Interviewer: The target is the MGS-like domain of the carbamoyl phosphate synthase large chain from Clostridium perfringens.

Target sequence: MYTGDKGKTILATIKKHDKKEFMELSKDLDKLGYNFIATTGTANELREAGIDAKEVRRIGEESPNIMDLIKNKEIDLVVNTPTKANDSKRDGFHIRRAAIERNIGVMTSLDTLKALVELQKEGAHNRELEVFNLI

Starting nanobody, numbered sequentially along the chain: QVQLQESGGGLVQAGGSLRLSCAASGISLGGNSIAWYRQTPGKQRERIAIITISGKILYVDSVKGRFTISRDDAKNTMYLQMNSLIPEDTAVYYCNLRFAEGSQWYTFWGRGTQVTVSS

This is the structural model for those sequences.
């Protein structure tokens, strides 16, 4: 039995040509304390970049899959960059709708994710006057 | 109950060394992600060293070659060896453990230990 602080968990489904930029942003998110759940390809690339990740099955595959995690409120942020394929386009729509219905943040572009990362770095820098422990 | 307890902090002259320890109880360090973070006044907590679940070891550039993260699974303790300390290393240092069970991630923190490097 484990009782600890849940970190903020990101579900990532990233199209191939966005993965390089996503990995750079993910290094910052990892250092900020975010945890990652991703489909196999993205999870493997996260691990190669030195970021621990859990794997999840794609929508339409056997449970537990992406949809189950969203329904159970196990995801705090969805990062989904769309693909060209019609089936993947429909999967992305369902993922985003399910997340919105459950008040889970959804980001569909890496520019938006980058802005979030910069805001969180600056928010912590600008707003936290830490009590100085000069003992 | 999972607890992490840091020790080994204190005052040290520039150029000196310290070894921080973090004893874990209620959970095994083996098979989990372990890390050291530090926080300086006015800045957010920064991860400086990690051993990933797969065993990969990573450092931020500012400590590479000077700091070494390690663990002793038999003692269930992680370490940070800090050499060639400089005043900019002055911070509160935290040990951190992350693990996944099912689809849930869990994060545990120590209470922190102060390291002060005098010039």
């Amino acid at each position: 039995m484990y009782t600890g602080d849940k970190g903020k968990t990101i579900l990532a489904t990233i199209k191939k040509h966005d993965k390089k930029e996503f990995m750079e942003l993910s290094k910052d998110l990892d250092k900020l304390g975010y945890n990652f759940i991703a489909t196999t390809g993205t999870a493997n690339e996260l691990r190669e970049a030195g970021i621990d990740a859990k794997e999840v099955r794609r929508i339409g595959e056997e449970s537990p899959n992406i949809m189950d995690l969203i329904k159970n409120k196990e995801i705090d942020l969805v990062v989904n960059t769309p693909t060209k394929a019609n089936d993947s386009k429909r999967d992305g729509f369902h993922i985003r709708r399910a997340a919105i219905e459950r008040n889970i943040g959804v980001m569909t572009s890496l520019d938006t994710l980058k802005a979030l990362v910069e805001l969180q770095k600056e928010g912590a820098h600008n707003r936290e006057l830490e009590v100085f422990n000069l003992i | 109950q999972v607890q992490l307890q840091e020790s080994g902090g204190g005052l040290v002259q520039a150029g000196g060394s310290l070894r921080l320890s973090c004893a874990a109880s209620g959970i095994s360090l083996g098979g989990n992600s372990i890390a050291w973070y530090r926080q300086t006044p006015g800045k957010q907590r920064e991860r400086i060293a990690i051993i990933t679940i797969s065993g990969k070891i990573l450092y931020v550039d500012s400590v590479k070659g000077r700091f070494t993260i390690s663990r002793d699974d038999a003692k269930n303790t992680m370490y940070l060896q800090m050499n060639s300390l400089i005043p900019e290393d002055t911070a509160v240092y935290y040990c951190n453990l992350r693990f996944a069970e099912g689809s849930q991630w869990y994060t545990f923190w120590g209470r922190g230990t102060q390291v002060t490097v005098s010039s």

Designer: All structures and effects on binding here are computed predictions, untested by experiment.

Interviewer: Classify the predicted effect of I53H/G102M on affinity: enhancing, neutral or detrimental?

Designer: Strongly detrimental. In the starting design, our template, CDR2's Ile53 rests against target Asp52 and hydrogen-bonds to it through the backbone. Gly102 in CDR3 makes a backbone hydrogen bond to target Lys54. The mutant cannot be placed reliably, so I can't tell which mutation is responsible.

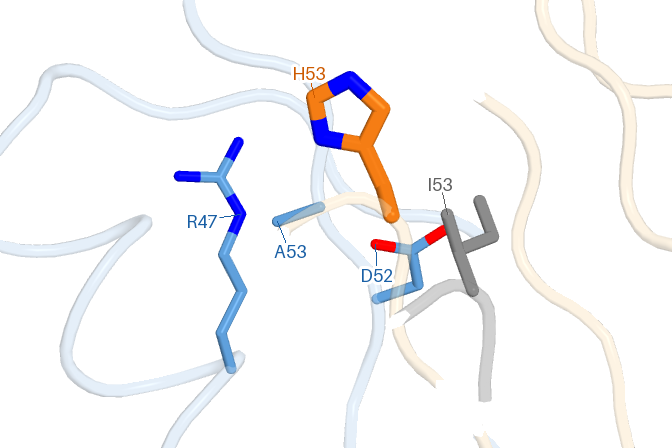
I53H near target Arg47, Asp52 and Ala53, with the old side chain gray, the new one orange and target residues blue. Only one of the repeated predictions is pictured each time, with dashes for its possible hydrogen bonds; some don't hold up in repeat predictions, and the text doesn't count them.

Interviewer: Is R98Y/Y106K something I'd regret ordering?

Designer: Probably; predicted binding gets far worse. Arg98 in CDR3 forms a salt bridge with target Asp30 and hydrogen-bonds to target Asn35 and the Tyr34 backbone, while the binder's Tyr106 only grazes target Asp5. No dependable binding arrangement emerges. I suspect the loss of arginine's charge, though the mutations aren't separated.

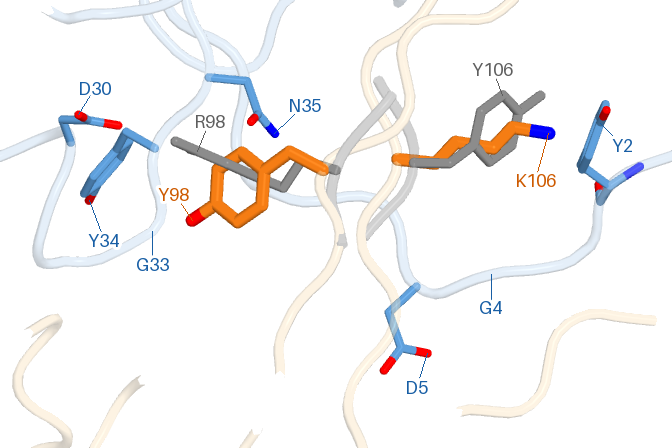
R98Y/Y106K laid onto the template's pose, near target Asp5, Asp30, Tyr34 and Asn35.

Interviewer: With L58I/S103D/Y106E, would you expect a stronger or weaker binder?

Designer: Much weaker. Leu58 in CDR2 lies against target Gly50, and Ser103 in CDR3 touches target Leu69 and hydrogen-bonds to Glu74. The mutant's position is uncertain, but the new acids at 103 and 106 could be repelled by target Glu74 and Asp5, respectively.

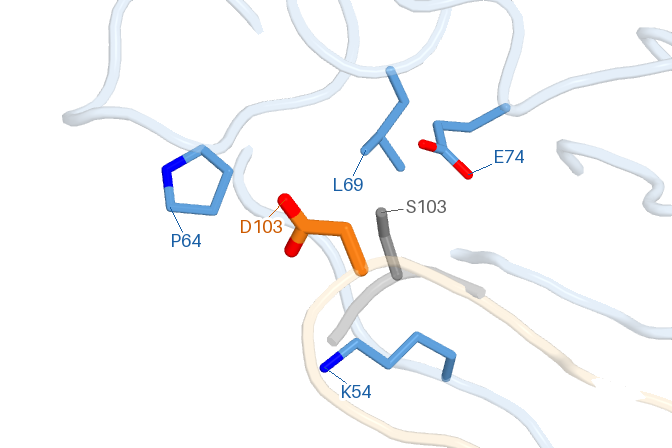
S103D near target Lys54, Leu69 and Glu74.

Interviewer: I53T/L58F/S103L: good idea or bad idea for binding?

Designer: Bad idea; predicted binding drops. This alters the side chains meeting target Asp52, Gly50 and Glu74 all at once. Leucine cannot supply Ser103's hydroxyl hydrogen bond, but without a trustworthy placement that is only one candidate explanation.

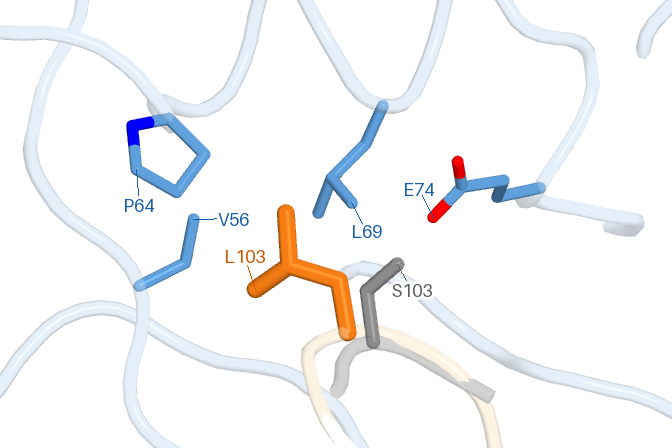
S103L near target Pro64, Leu69 and Glu74.

Interviewer: What does R98Q do to the modeled strength of the complex?

Designer: Weakens it greatly, and leaves the binding geometry unresolved. Glutamine can still donate hydrogen bonds, but it is shorter than arginine and neutral, so it cannot form the salt bridge to target Asp30. This single mutation suggests that polarity alone is insufficient here.

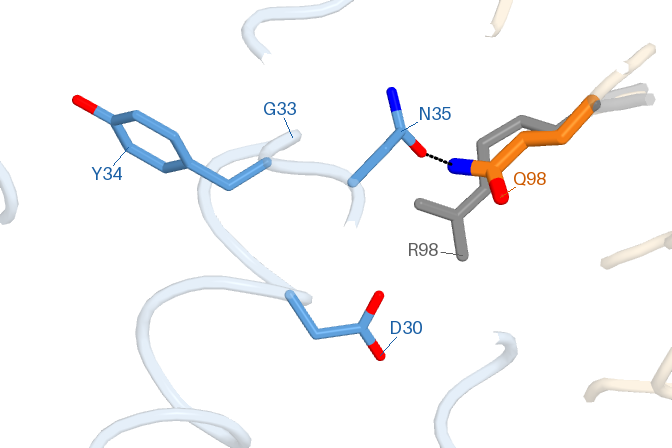
R98Q near target Asp30, Tyr34 and Asn35.

Interviewer: Rank I53Y against the template: which is predicted to bind more strongly?

Designer: The template. A bulky, rigid ring may fit poorly where isoleucine meets target Asp52, although the mutant's placement is too doubtful to show a clash.

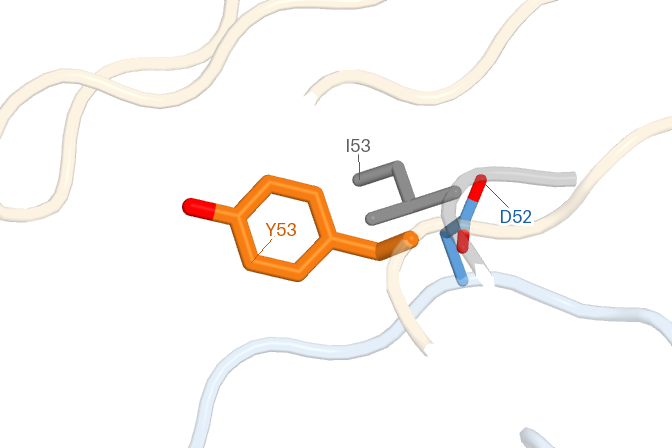
I53Y beside target Asp52.

Interviewer: How would you classify I53M's predicted effect on affinity?

Designer: Enhancing, so this mutant becomes the template. Met53 keeps both the backbone hydrogen bond and the close contact with target Asp52. Those unchanged contacts don't explain the gain, but a flexible, unbranched chain may settle there more easily than branched isoleucine or a tyrosine ring.

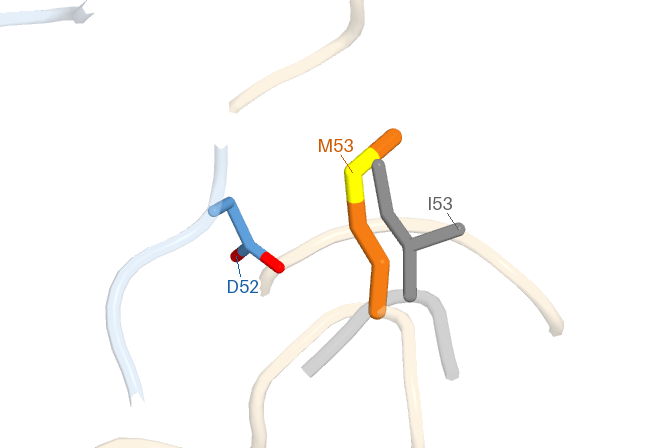
I53M beside target Asp52.

Interviewer: Would I regret ordering A100L/Q104R?

Designer: No, it improves predicted binding, and both CDR3 mutations carry forward. Leu100 contacts target Lys54 as alanine did, perhaps covering more of lysine's hydrocarbon stem. Gln104 sat against target Glu74, whereas Arg104 only brushes Lys6, Asn72, Lys73 and Glu74. The binder's Ser103 also loses its hydrogen bond to Glu74. Neither mutation can claim the gain alone.

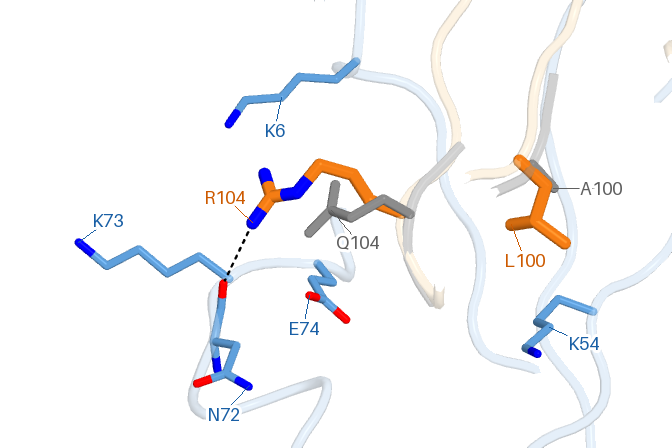
A100L/Q104R near target Lys6, Lys54, Asn72, Lys73 and Glu74.

Interviewer: Would L100E make a stronger or weaker binder?

Designer: Weaker, by prediction. Glu100 stays against target Lys54 and adds a salt bridge, while the binder's Trp105 trades contact with target Ile37 for Lys54. A surface ion pair may not repay the cost of stripping water from its charges. Leucine stays.

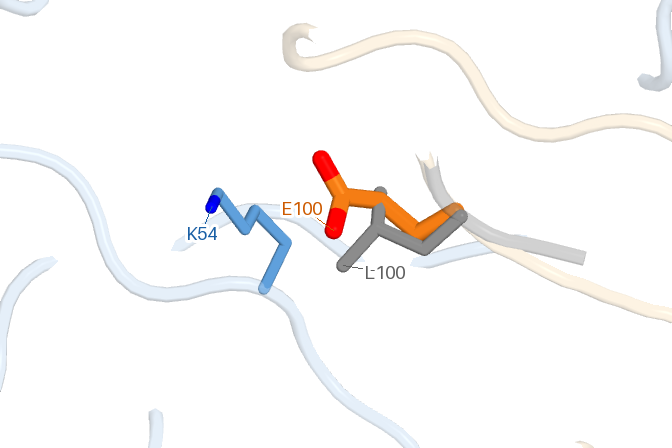
L100E beside target Lys54.

Interviewer: Is T52S/E101V/W105F a good or bad idea for binding?

Designer: Good idea; predicted affinity rises, making this the template. In CDR2, Ser52 settles against target Gly50, which threonine only skimmed. In CDR3, Val101 gives up glutamate's contact with target Tyr2. Phe105 lies against target Asn35, Asp52, Ala53 and Lys54, without tryptophan's Ile37 contact or hydrogen bond to the Phe36 backbone.

Elsewhere, the binder's Ser54 gains a hydrogen bond to the target's Arg47 backbone, and Lys56 exchanges a hydrogen bond to target Glu48's backbone for a salt bridge with that residue. The binder's Arg98 and Thr107 lose hydrogen bonds to the target's Tyr34 and Asp5 backbones. Closer CDR2 seating may outweigh these losses, but no mutation is isolated.

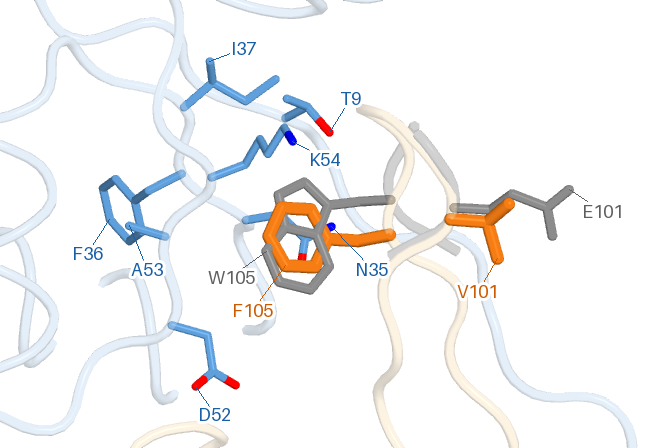
W105F/E101V, with target Asn35, Phe36, Ile37, Asp52, Ala53 and Lys54.

Interviewer: What is M53N/S54W/R98H expected to do to the complex's strength?

Designer: Weaken it severely. The template's Arg98 now bridges both target Asp30 and Asp52, which a short, mostly neutral histidine is unlikely to manage. The mutant also replaces the favored Met53 and puts a large ring where Ser54 bonds to target Arg47. With no reliable model of its contacts, all three remain suspects.

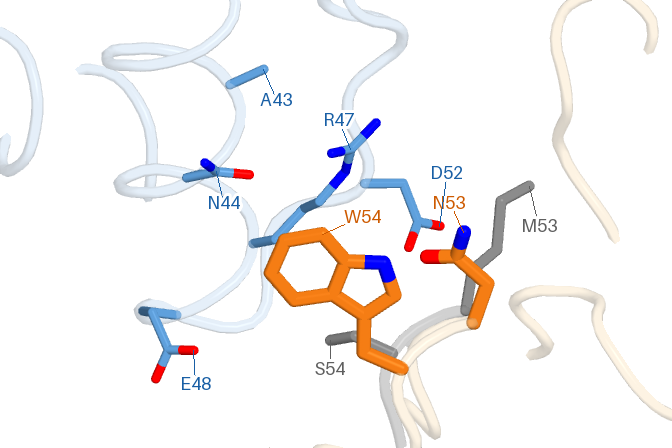
S54W/M53N laid onto the template's pose, near target Arg47, Glu48 and Asp52.

Interviewer: Which ranks higher for predicted binding, G55R or the template?

Designer: Neither; they look equivalent, so the template stays. Neither glycine nor arginine at this CDR2 position holds a contact with the target. Elsewhere, binder Phe99 and Val101 meet target Tyr2, Thr107 regains its backbone bond to target Asp5, and Trp109 leaves target Gly4, with no clear net effect.

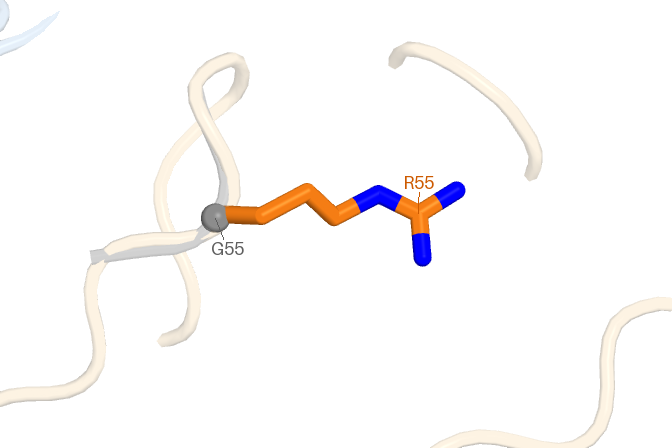
G55R, with no target residue close enough to be drawn.

Interviewer: Is S33T/S103A predicted to be enhancing, neutral or detrimental?

Designer: Highly detrimental. Thr33 in CDR1 keeps serine's hydrogen bond to target Asp52. Ala103 still touches target Leu69 but cannot hydrogen-bond to Glu74, as Ser103 does again in this template. The binder's Ser52, Ser54 and Trp109 also lose contacts, while Lys56 and Thr107 gain hydrogen bonds. The missing hydroxyl may matter, but A100L/Q104R improved despite losing that bond, so threonine's extra methyl could contribute too.

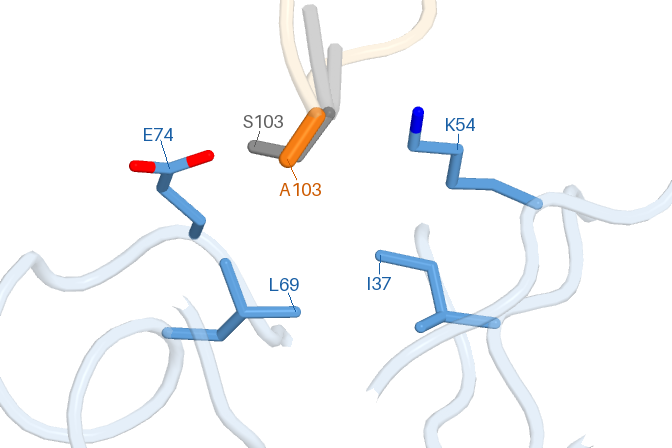
S103A near target Lys54, Leu69 and Glu74.

Interviewer: Would ordering S52T/L58N/R104K be cause for regret?

Designer: Probably; modeled binding is far worse. Thr52 still meets target Gly50, but Asn58 nearly loses leucine's contact there. Lys104 lies closer against target Glu74 than arginine did. The binder also loses Ser54's bond to target Arg47, Arg98's snug fit against target Asp52 and Trp109's contact with target Gly4. Gly50's exposed backbone may prefer a nonpolar cover, though that is inference from a triple mutant.

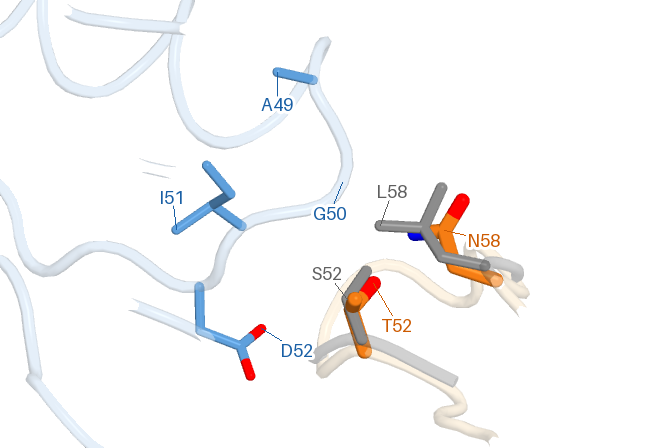
S52T/L58N near target Ala49, Gly50, Ile51 and Asp52.

Interviewer: Would you predict a stronger or weaker binder from L100D?

Designer: Weaker. Like glutamate, aspartate keeps contact with target Lys54 and adds a salt bridge. Binder Gly102 gains a backbone bond to that lysine, and Phe99 and Val101 reach target Tyr2, but Ser103 leaves target Leu69 and Trp109 leaves target Gly4. Both acids trail leucine, suggesting that nonpolar contact is worth more here than charge pairing.

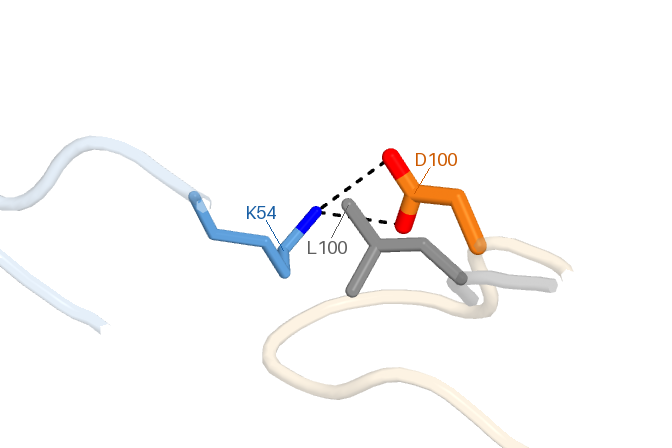
L100D beside target Lys54.

Interviewer: And S28T/G55R, good idea or bad?

Designer: Neither, really. Predicted binding holds steady, and the template is kept. Position 28 in CDR1, like 55, makes no lasting target contact before or after. The surrounding shifts match those of G55R alone, so threonine seems to add nothing.

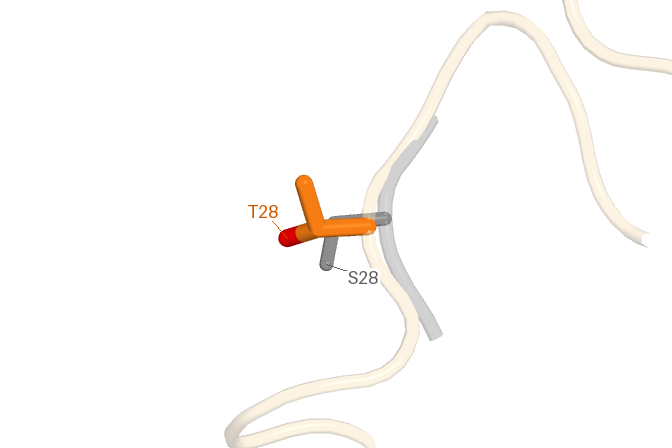
S28T, with no target residue near enough to be drawn.

Interviewer: What does S33G/S54A/R98L do to the predicted strength of the complex?

Designer: Weakens it sharply, and the nanobody adopts a different pose. Gly33 and Leu98 hold no target contacts, and Ala54 merely grazes target Ile100. Removing the polar groups that engaged target Asp30, Asn35, Asp52 and Arg47 plausibly takes away what oriented the binder.

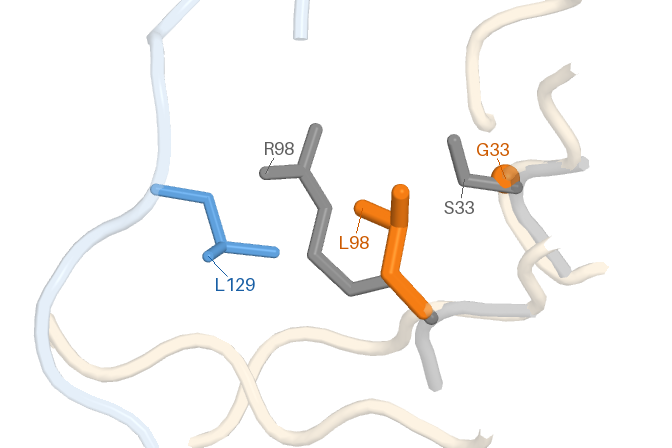
R98L/S33G with the old binder laid onto the new pose, showing target Leu129.

Interviewer: Which design comes out best overall?

Designer: The one carrying T52S/I53M/A100L/E101V/Q104R/W105F. It is predicted to bind far better than the start, with moderate confidence in its interface.

Its sequence: QVQLQESGGGLVQAGGSLRLSCAASGISLGGNSIAWYRQTPGKQRERIAIISMSGKILYVDSVKGRFTISRDDAKNTMYLQMNSLIPEDTAVYYCNLRFLVGSRFYTFWGRGTQVTVSS

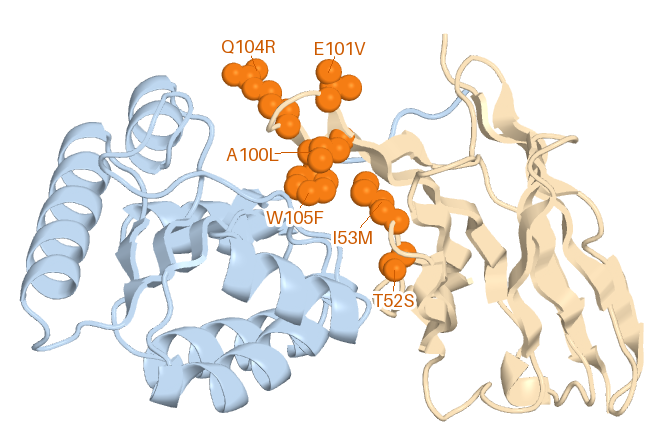
The whole final complex, with the target pale blue, the binder pale orange and side chains that differ from the start as orange spheres.

Interviewer: So what does this target want from a binder?

Designer: The predictions favor a long, positive side chain at binder position 98, where arginine links target Asp30, Asp52 and Asn35. Every mutant replacing it fares far worse. Around it, framework Arg47 pairs with target Asp30 and Lys56 with target Glu48. Small hydroxyl-bearing serines at 33, 54 and 103 reach target Asp52, the Arg47 backbone and Glu74, though their individual contributions aren't isolated.

They also favor nonpolar side chains that fit: flexible Met53 against target Asp52 and Leu100 against target Lys54. The best design also has Leu58 and small Ser52 over target Gly50, and Phe105 across target Asn35 and residues 52 to 54.

They argue against tyrosine at 53, acids at 100 despite the salt bridge, and stripping several polar anchors together. The mutations tried at 28 and 55, which make no steady target contact, offer no predicted gain.